User: The target is the 4-fold beta flower protein from Gammaproteobacteria.

Target sequence: MTPIFDKDSLLSGWFDGQNLFDLNMGWSGFITGGNVFEPGAVSWLGQVRGDVFLDRDGKPVAWMNKAKPAGTLKPLRPLKPLKPLRPLRPLRPLKPLKPLKPLVKLAPTGGWSRLSYQDWVSGR

Starting minibinder: SKELFRELADEAGPFMVRLYKRLPPEEIDKDEKLRRFKELFRRLMEAQRENAGKEEYSEEAQEVRRELREVLDELEAEQ

A model of the two together, with the target as the first chain:
Amino acid sequence: MTPIFDKDSLLSGWFDGQNLFDLNMGWSGFITGGNVFEPGAVSWLGQVRGDVFLDRDGKPVAWMNKAKPAGTLKPLRPLKPLKPLRPLRPLRPLKPLKPLKPLVKLAPTGGWSRLSYQDWVSGR
Amino acid sequence: SKELFRELADEAGPFMVRLYKRLPPEEIDKDEKLRRFKELFRRLMEAQRENAGKEEYSEEAQEVRRELREVLDELEAEQ
């Protein structure tokens, strides 16, 4: 899984290539056609472009750093979830790599979203 | 196959966004066909997540895919 960071570079969630999970591994979002949706009400949250999540106004609200910093060891991969009788949560990934601070280009002239990450994924 | 689910999801997502750009959420929820589309879309995405890593998706997932395909085709034909 890929860690998701907010505008202050705080770990906020996890991404599995299509789904967003919160810090408790609860399902908090999904992506189709470049669009992000909240799974309860199917509210549209905005778009994803490359490694950046955009709010409904097109302002960056979160980001991922998929590039491994030079000289770091590979993180251990997460354990596979056991086959559940109910909807499962993925196992919490092992300690994520600490990212560099967001680059200035992740905050375009319009600036970062006014939404916190939590407000954004809740559909505010 | 997994590809059919992904292709349908990639069609349904943009359609859902177009609905939100035209209609308030309460108007979507009042329309029986649009509400059914939204629920089937949610169920499709939930089924993809639950069946991740499987070689073939469950028959319940396949039924959701077929139903969503039909509803989406009907909605697109109405536009």

How does the binder sit?

Expert: Every structure and binding effect here is computed, not measured. Helices 1 and 3 lie across the target's strands and neighbouring loops. On helix 3, binder F41 and M45 cover a largely aromatic patch formed by target W27, F30, T32, F37 and V42. On helix 1, binder M16, V17 and Y20 extend the interface from target F37 to W44.

User: The first variant has K21Q and Q48V. Binder K21 grazes target W44, and binder Q48 hydrogen-bonds to target Q18. Is it predicted to bind worse than its parent, the best design so far?

Expert: Yes, worse. Q21 makes no lasting contact, and V48, which has no polar side chain, only brushes target Q18. The binder shifts, and its R42 loses a hydrogen bond to the backbone of target P39. Which change costs binding is unclear.

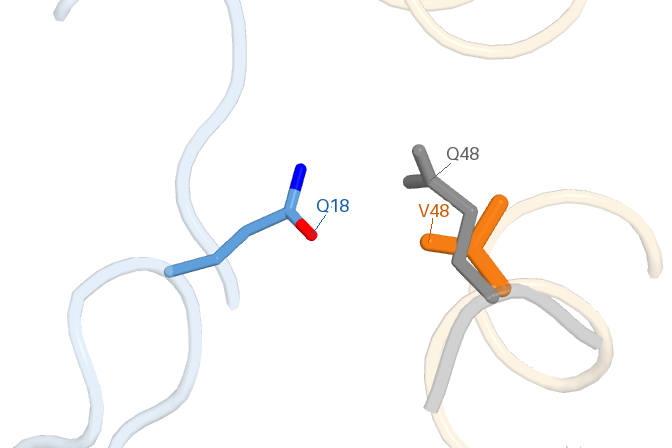
Q48V beside target Q18, with the old side chain gray, the new one orange and the target's residues blue. Here and below, any dashes link polar atoms that lie close in one sampled model; the discussion ignores those that don't recur across predictions.

User: Binder V17 rests on target N35, F37 and W44. Binder Y20 lies along target V42, S43 and W44, hydrogen-bonding to the V42 backbone. Would dropping V17W with Y20I mean missing a better binder?

Expert: No, predicted binding declines sharply, and no reliable complex emerges. Tryptophan may be too bulky at 17, and isoleucine lacks tyrosine's ring and hydroxyl.

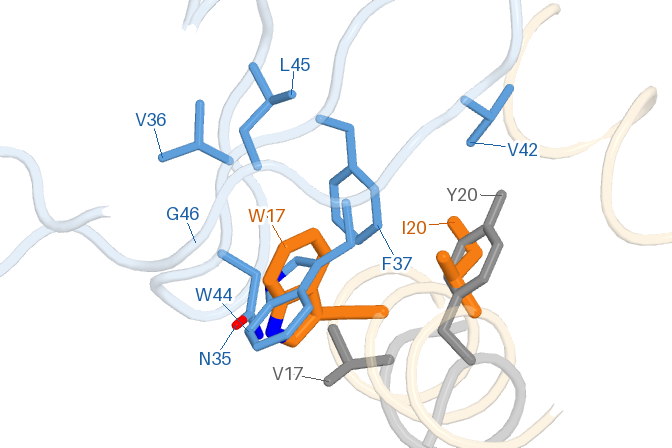
V17W and Y20I laid onto the parent's pose, near target N35, F37, V42 and W44.

User: Binder D10 hydrogen-bonds to the backbone of target G33, binder G13 skims target T32 and F37, and binder K38 leans on target V42. Would D10N, G13N and K38R together be a gain or a loss?

Expert: A large predicted loss, leaving the binder's placement uncertain. D10N and K38R are fairly conservative, so one suspect is G13N, which adds a side chain where the helix runs close to the target.

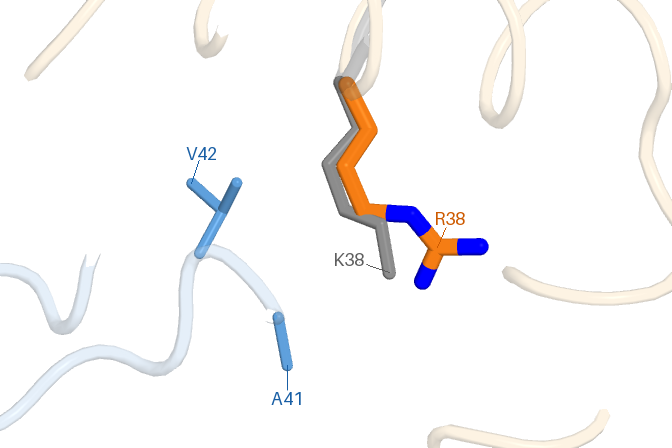
K38R laid onto the parent's pose, beside target A41 and V42.

User: Binder M45 nestles among target Q18, W27, F30 and T32. How does M45Q, with D10S at the contact with target G33, alter recognition?

Expert: Predicted recognition worsens greatly, with no dependable binding mode. Glutamine is about methionine's length, but its amide probably suits the aromatic patch poorly. The shorter serine may also miss target G33.

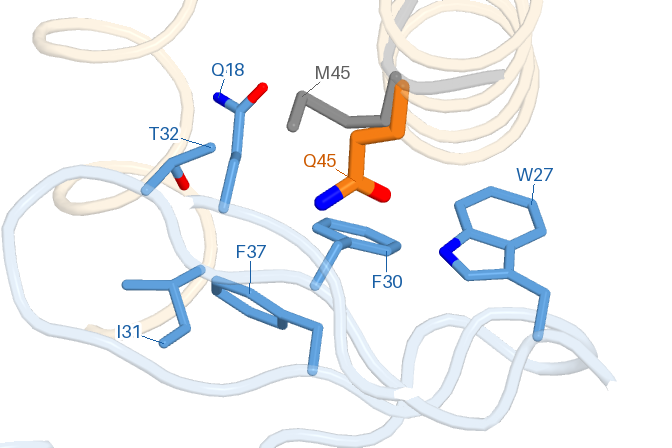
M45Q overlaid on the parent's pose, among target Q18, W27, F30 and T32.

User: True or false: V17I, next to target F37 and W44, plus M45R, over target W27 and F30, makes a weaker binder.

Expert: True, far weaker in the prediction, and its contacts cannot be assigned. Isoleucine adds just one carbon, so burying arginine's charge seems the likelier problem.

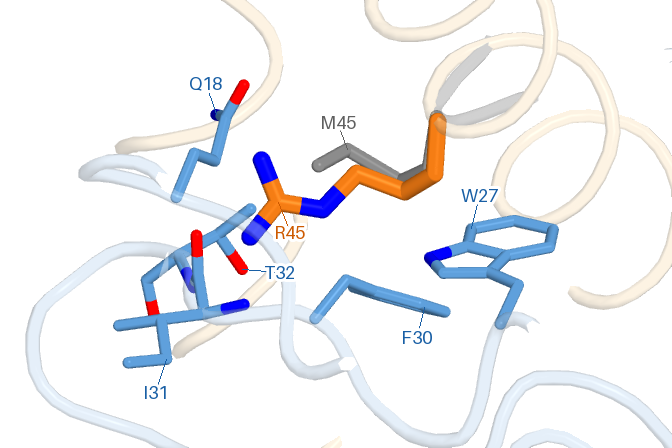
M45R overlaid on the parent's pose, among target Q18, W27, F30 and T32.

User: Binder A9 sits against target T32. If we introduce A9L, along with V17A by target F37 and K38L by target V42, should we expect improvement?

Expert: No, expect a steep decline and no well-defined complex. Leucine may crowd position 9, or losing the lysine may hurt, but this variant cannot separate the substitutions.

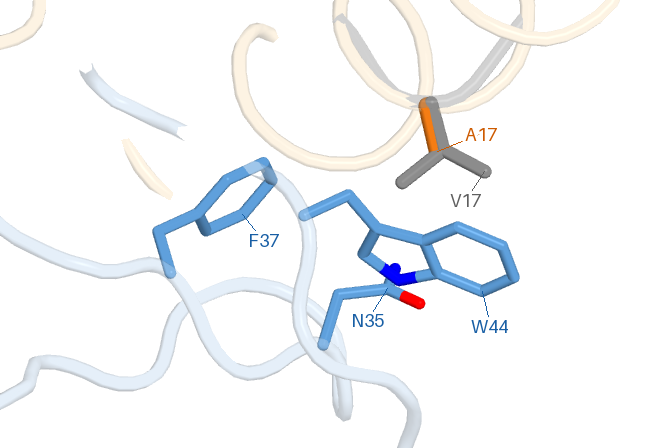
V17A placed on the parent's pose, with target N35, F37 and W44.

User: Next come A9S, M16F and R49Q. Binder A9 meets target T32, binder M16 meets target F37, and binder R49 stretches over target N19, F21 and W27. Is this variant worse than the parent?

Expert: Yes, it is predicted to be much worse, with no settled position. Arginine's flat, charged end suits aromatic rings, so its loss may matter, as may the changes on helix 1.

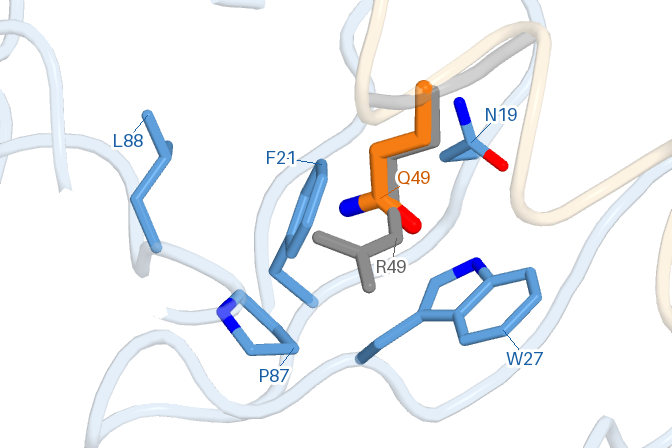
R49Q placed on the parent's pose, with target N19, F21 and W27.

User: Binder F41 presses into target F30, T32, F37 and V42, while binder R42 touches target V42 and bonds to the P39 backbone. I'm tempted to drop F41V with R42I. Would I miss a better binder?

Expert: No, drop it. Computed binding falls steeply, and no trustworthy arrangement remains. Valine probably leaves a gap where the ring fills the centre of the interface, though R42I may contribute.

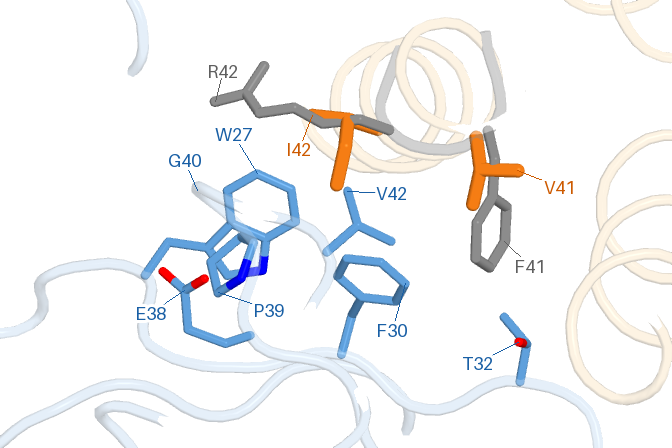
F41V and R42I laid onto the parent's pose, near target F30, T32, P39 and V42.

User: V17A trims the side chain facing target N35, F37 and W44, and Q48M replaces the hydrogen-bond partner of target Q18. Is the pair a gain or a loss?

Expert: A predicted gain, so this becomes the parent. A17 keeps only target N35, and M48 grazes target Q18. Binder K38 gains a hydrogen bond to the backbone of target A41, while binder R42 loses its bond to target P39. The bonds to Q18 and P39 thus appear dispensable. Alanine and methionine both favor helices, which may help, but neither earns the credit alone.

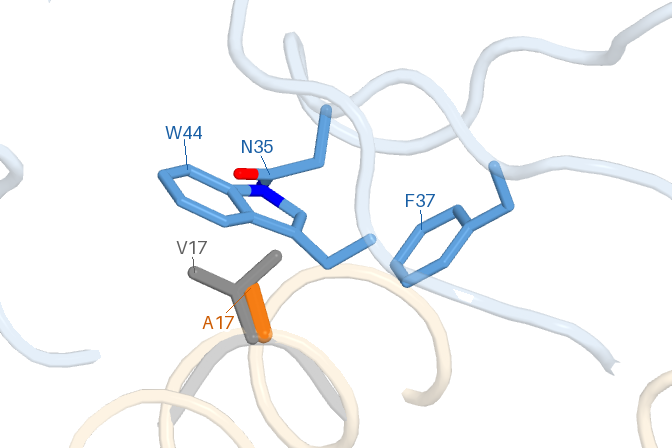
V17A near target N35, F37 and W44, with the old binder laid onto the new pose.

User: Binder E11 has no stable contact, binder A17 touches target N35, and binder Y20 still lines target V42 to W44. How do E11D, A17D and Y20I alter recognition?

Expert: Modelled recognition becomes far worse, without a credible docking position. Aspartate is a poor helix former and at 17 would put charge near aromatic rings. Losing the tyrosine may add to that.

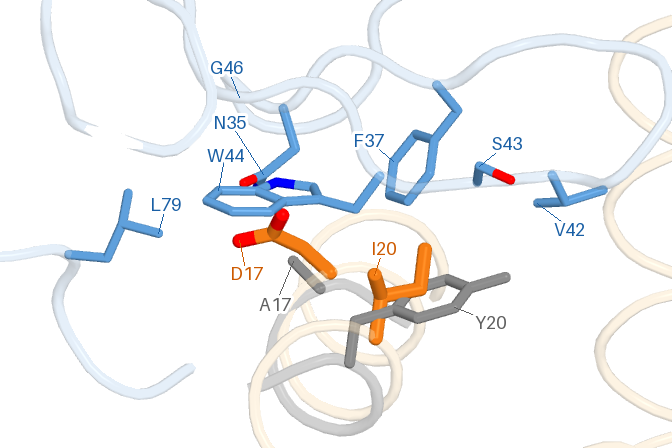
A17D and Y20I overlaid on the parent's pose, near target N35, F37, V42 and W44.

User: Binder P14 rests on target G33, binder M16 on target F37 and V42, and binder E26, on helix 2, has no regular partner. True or false: P14D, M16L and E26K weaken binding.

Expert: False, predicted binding strengthens, and all three carry forward. D14 brushes target N35, L16 lies on target F37, and K26 stays free. The binder shifts: its A9 backbone hydrogen-bonds to target T32, its M45 regains target W27, and its Y20 lets go of target V42. This reseating may explain the gain, though no single substitution is isolated.

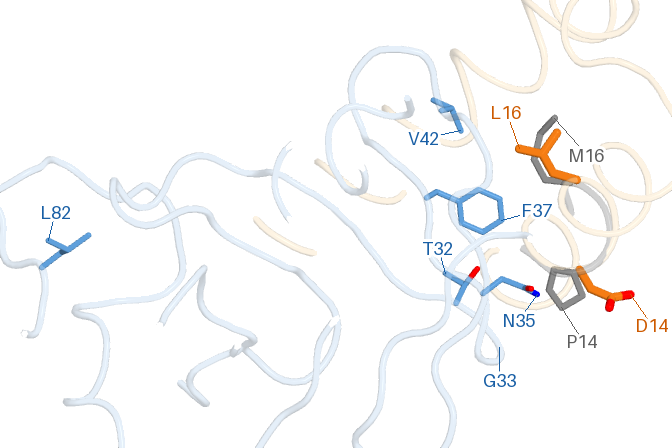
P14D and M16L with target G33, N35, F37 and V42.

User: Binder Y20 now covers target S43 and W44, and binder R42 reaches target W27, P39 and V42. Should we expect Y20G with R42L to improve things?

Expert: No, expect a large decline, with the binder's position unresolved. Glycine removes the ring and may loosen the helix, while leucine lacks arginine's reach and charge.

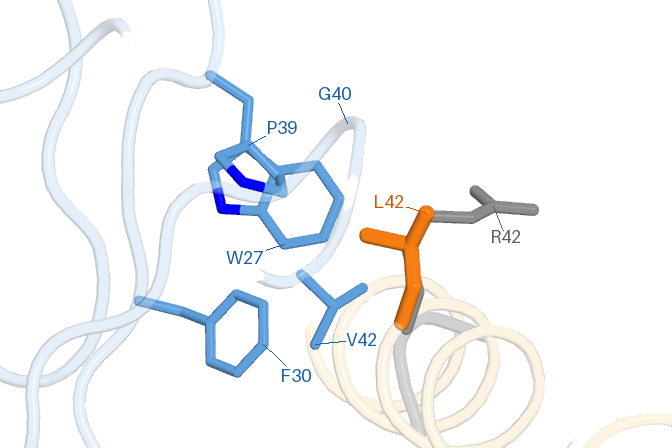
R42L placed on the parent's pose, beside target W27, P39 and V42.

User: Binder L23, in a loop, has no persistent target contact, and binder E50, on helix 3, just reaches target L91. Is the variant with L23G and E50D worse than the parent?

Expert: No, it is predicted to bind better and becomes the parent. Neither new residue holds the target. Elsewhere, binder D10 gains backbone and side-chain hydrogen bonds to target T32, which binder M45 no longer touches. The effect may be indirect, as contacts at the substituted sites don't explain it.

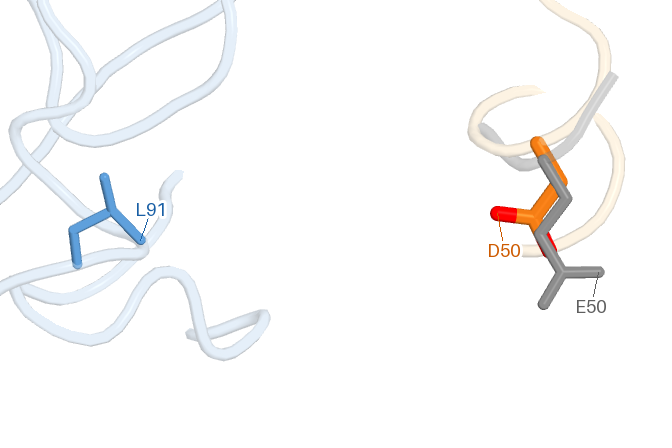
E50D with target L91.

User: Binder L16 contacts target F37 and V42, binder Y20 target S43 and W44, and binder R42 target W27 and V42. Would skipping the variant with L16F, Y20S and R42K lose a better binder?

Expert: No, predicted binding declines. F16 keeps the same partners, S20 retains only target W44, and K42 touches target P39 and V42, bonding to the P39 backbone. Target T32 regains binder M45 but loses binder F41 and its hydrogen bonds with binder D10. Those losses and the smaller residue at 20 may outweigh the additions.

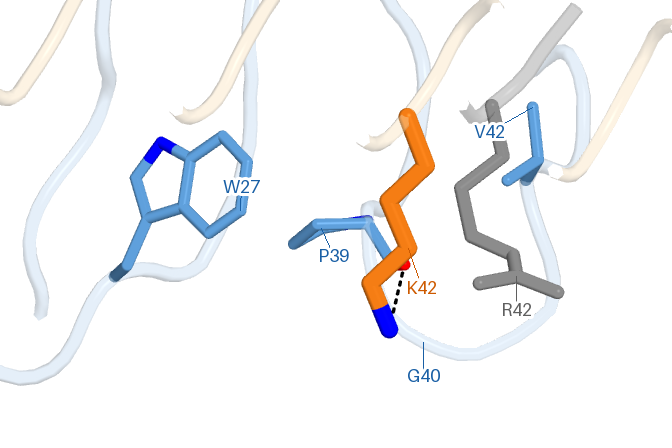
R42K with target W27, P39, G40 and V42.

User: What about Y20R, F41T and R42L? They replace the ring on target W44, the ring between target F30 and F37, and the arginine on target W27. Gain or loss?

Expert: A heavy predicted loss, with no convincing fit. Threonine, like valine, is probably too small to replace binder F41, although the other substitutions could share the blame.

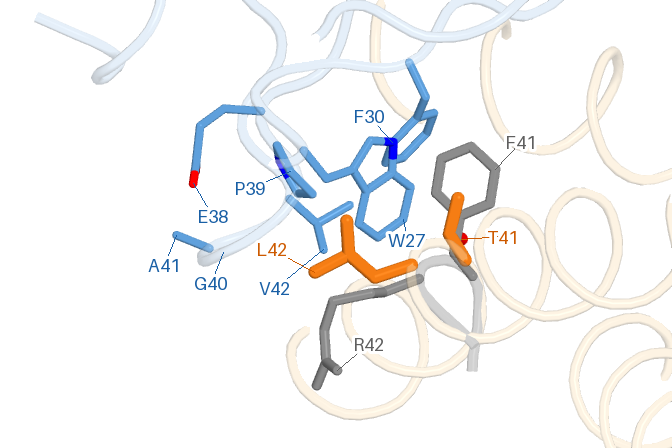
F41T and R42L laid onto the parent's pose, near target W27, F30, P39 and V42.

User: Binder G13 lightly touches target T32, N35 and F37, and binder F41 occupies the adjoining hydrophobic patch. How does G13N with F41Y alter recognition?

Expert: It worsens greatly in the prediction, and the bound geometry is undetermined. Both add polar bulk where space seems tight, so either could prevent close packing.

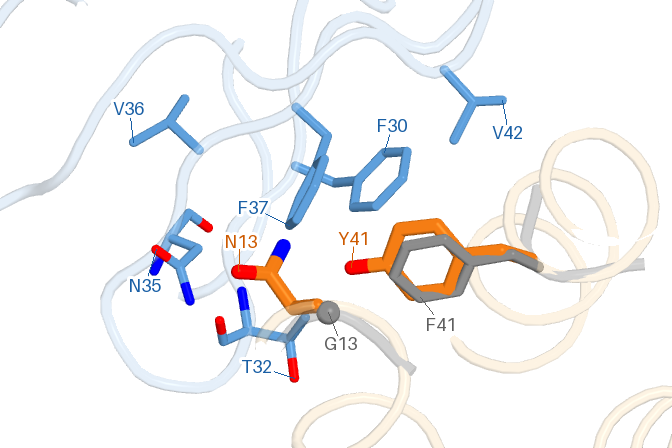
G13N and F41Y overlaid on the parent's pose, near target F30, T32, N35 and F37.

User: True or false: G13F, at that same close approach, with E46Q, where binder E46 leans on target W27, makes a weaker binder.

Expert: True, it is predicted to be far weaker. The binder docks differently, with F13 against target F30, T32, P84 and P87, and binder Q46 lacking a steady partner. The ring probably cannot fit in the parent's orientation.

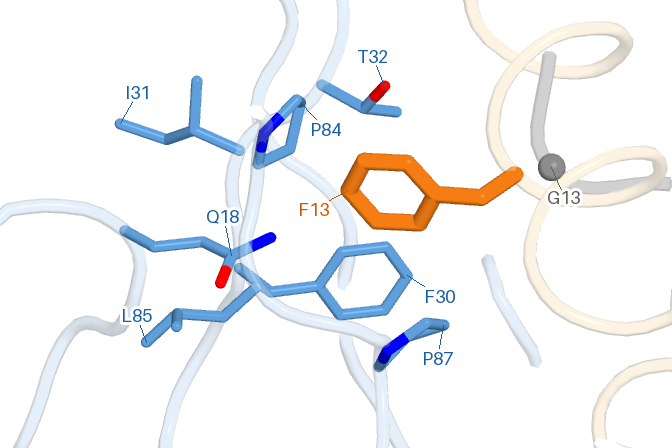
G13F near target F30, T32, P84 and P87, with the old binder laid onto the new pose.

User: Which design comes out best?

Expert: The one carrying P14D, M16L, V17A, L23G, E26K, Q48M and E50D. It is predicted to bind far better than the start, with a confidently modelled interface.

Final sequence: SKELFRELADEAGDFLARLYKRGPPKEIDKDEKLRRFKELFRRLMEAMRDNAGKEEYSEEAQEVRRELREVLDELEAEQ

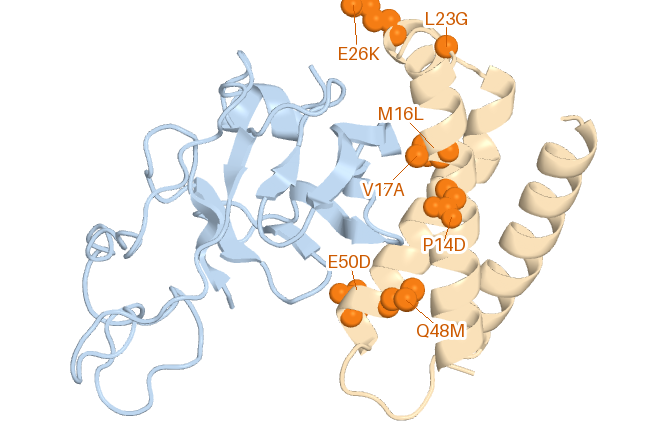
The final complex, with the target pale blue, the binder pale orange and side chains that differ from the start as orange spheres.

User: What does this target want from a binder?

Expert: The predictions favor a hydrophobic centre, with binder F41 on target F30, T32, F37 and V42, and binder M45 on target Q18, W27 and F30. Long, charged binder side chains surround it: K38 and R42 on target V42, and E46 and R49 on target W27.

On helix 1, they favor small residues at 9, 13 and 17, leucine at 16 against target F37, and tyrosine at 20 against target W44. Binder D10 supplies hydrogen bonds to target T32 and G33.

They argue against bulk at binder position 13, a large or charged residue at 17, a polar one at 45, and replacing Y20 or F41. Since every variant combines substitutions, these preferences remain inferences.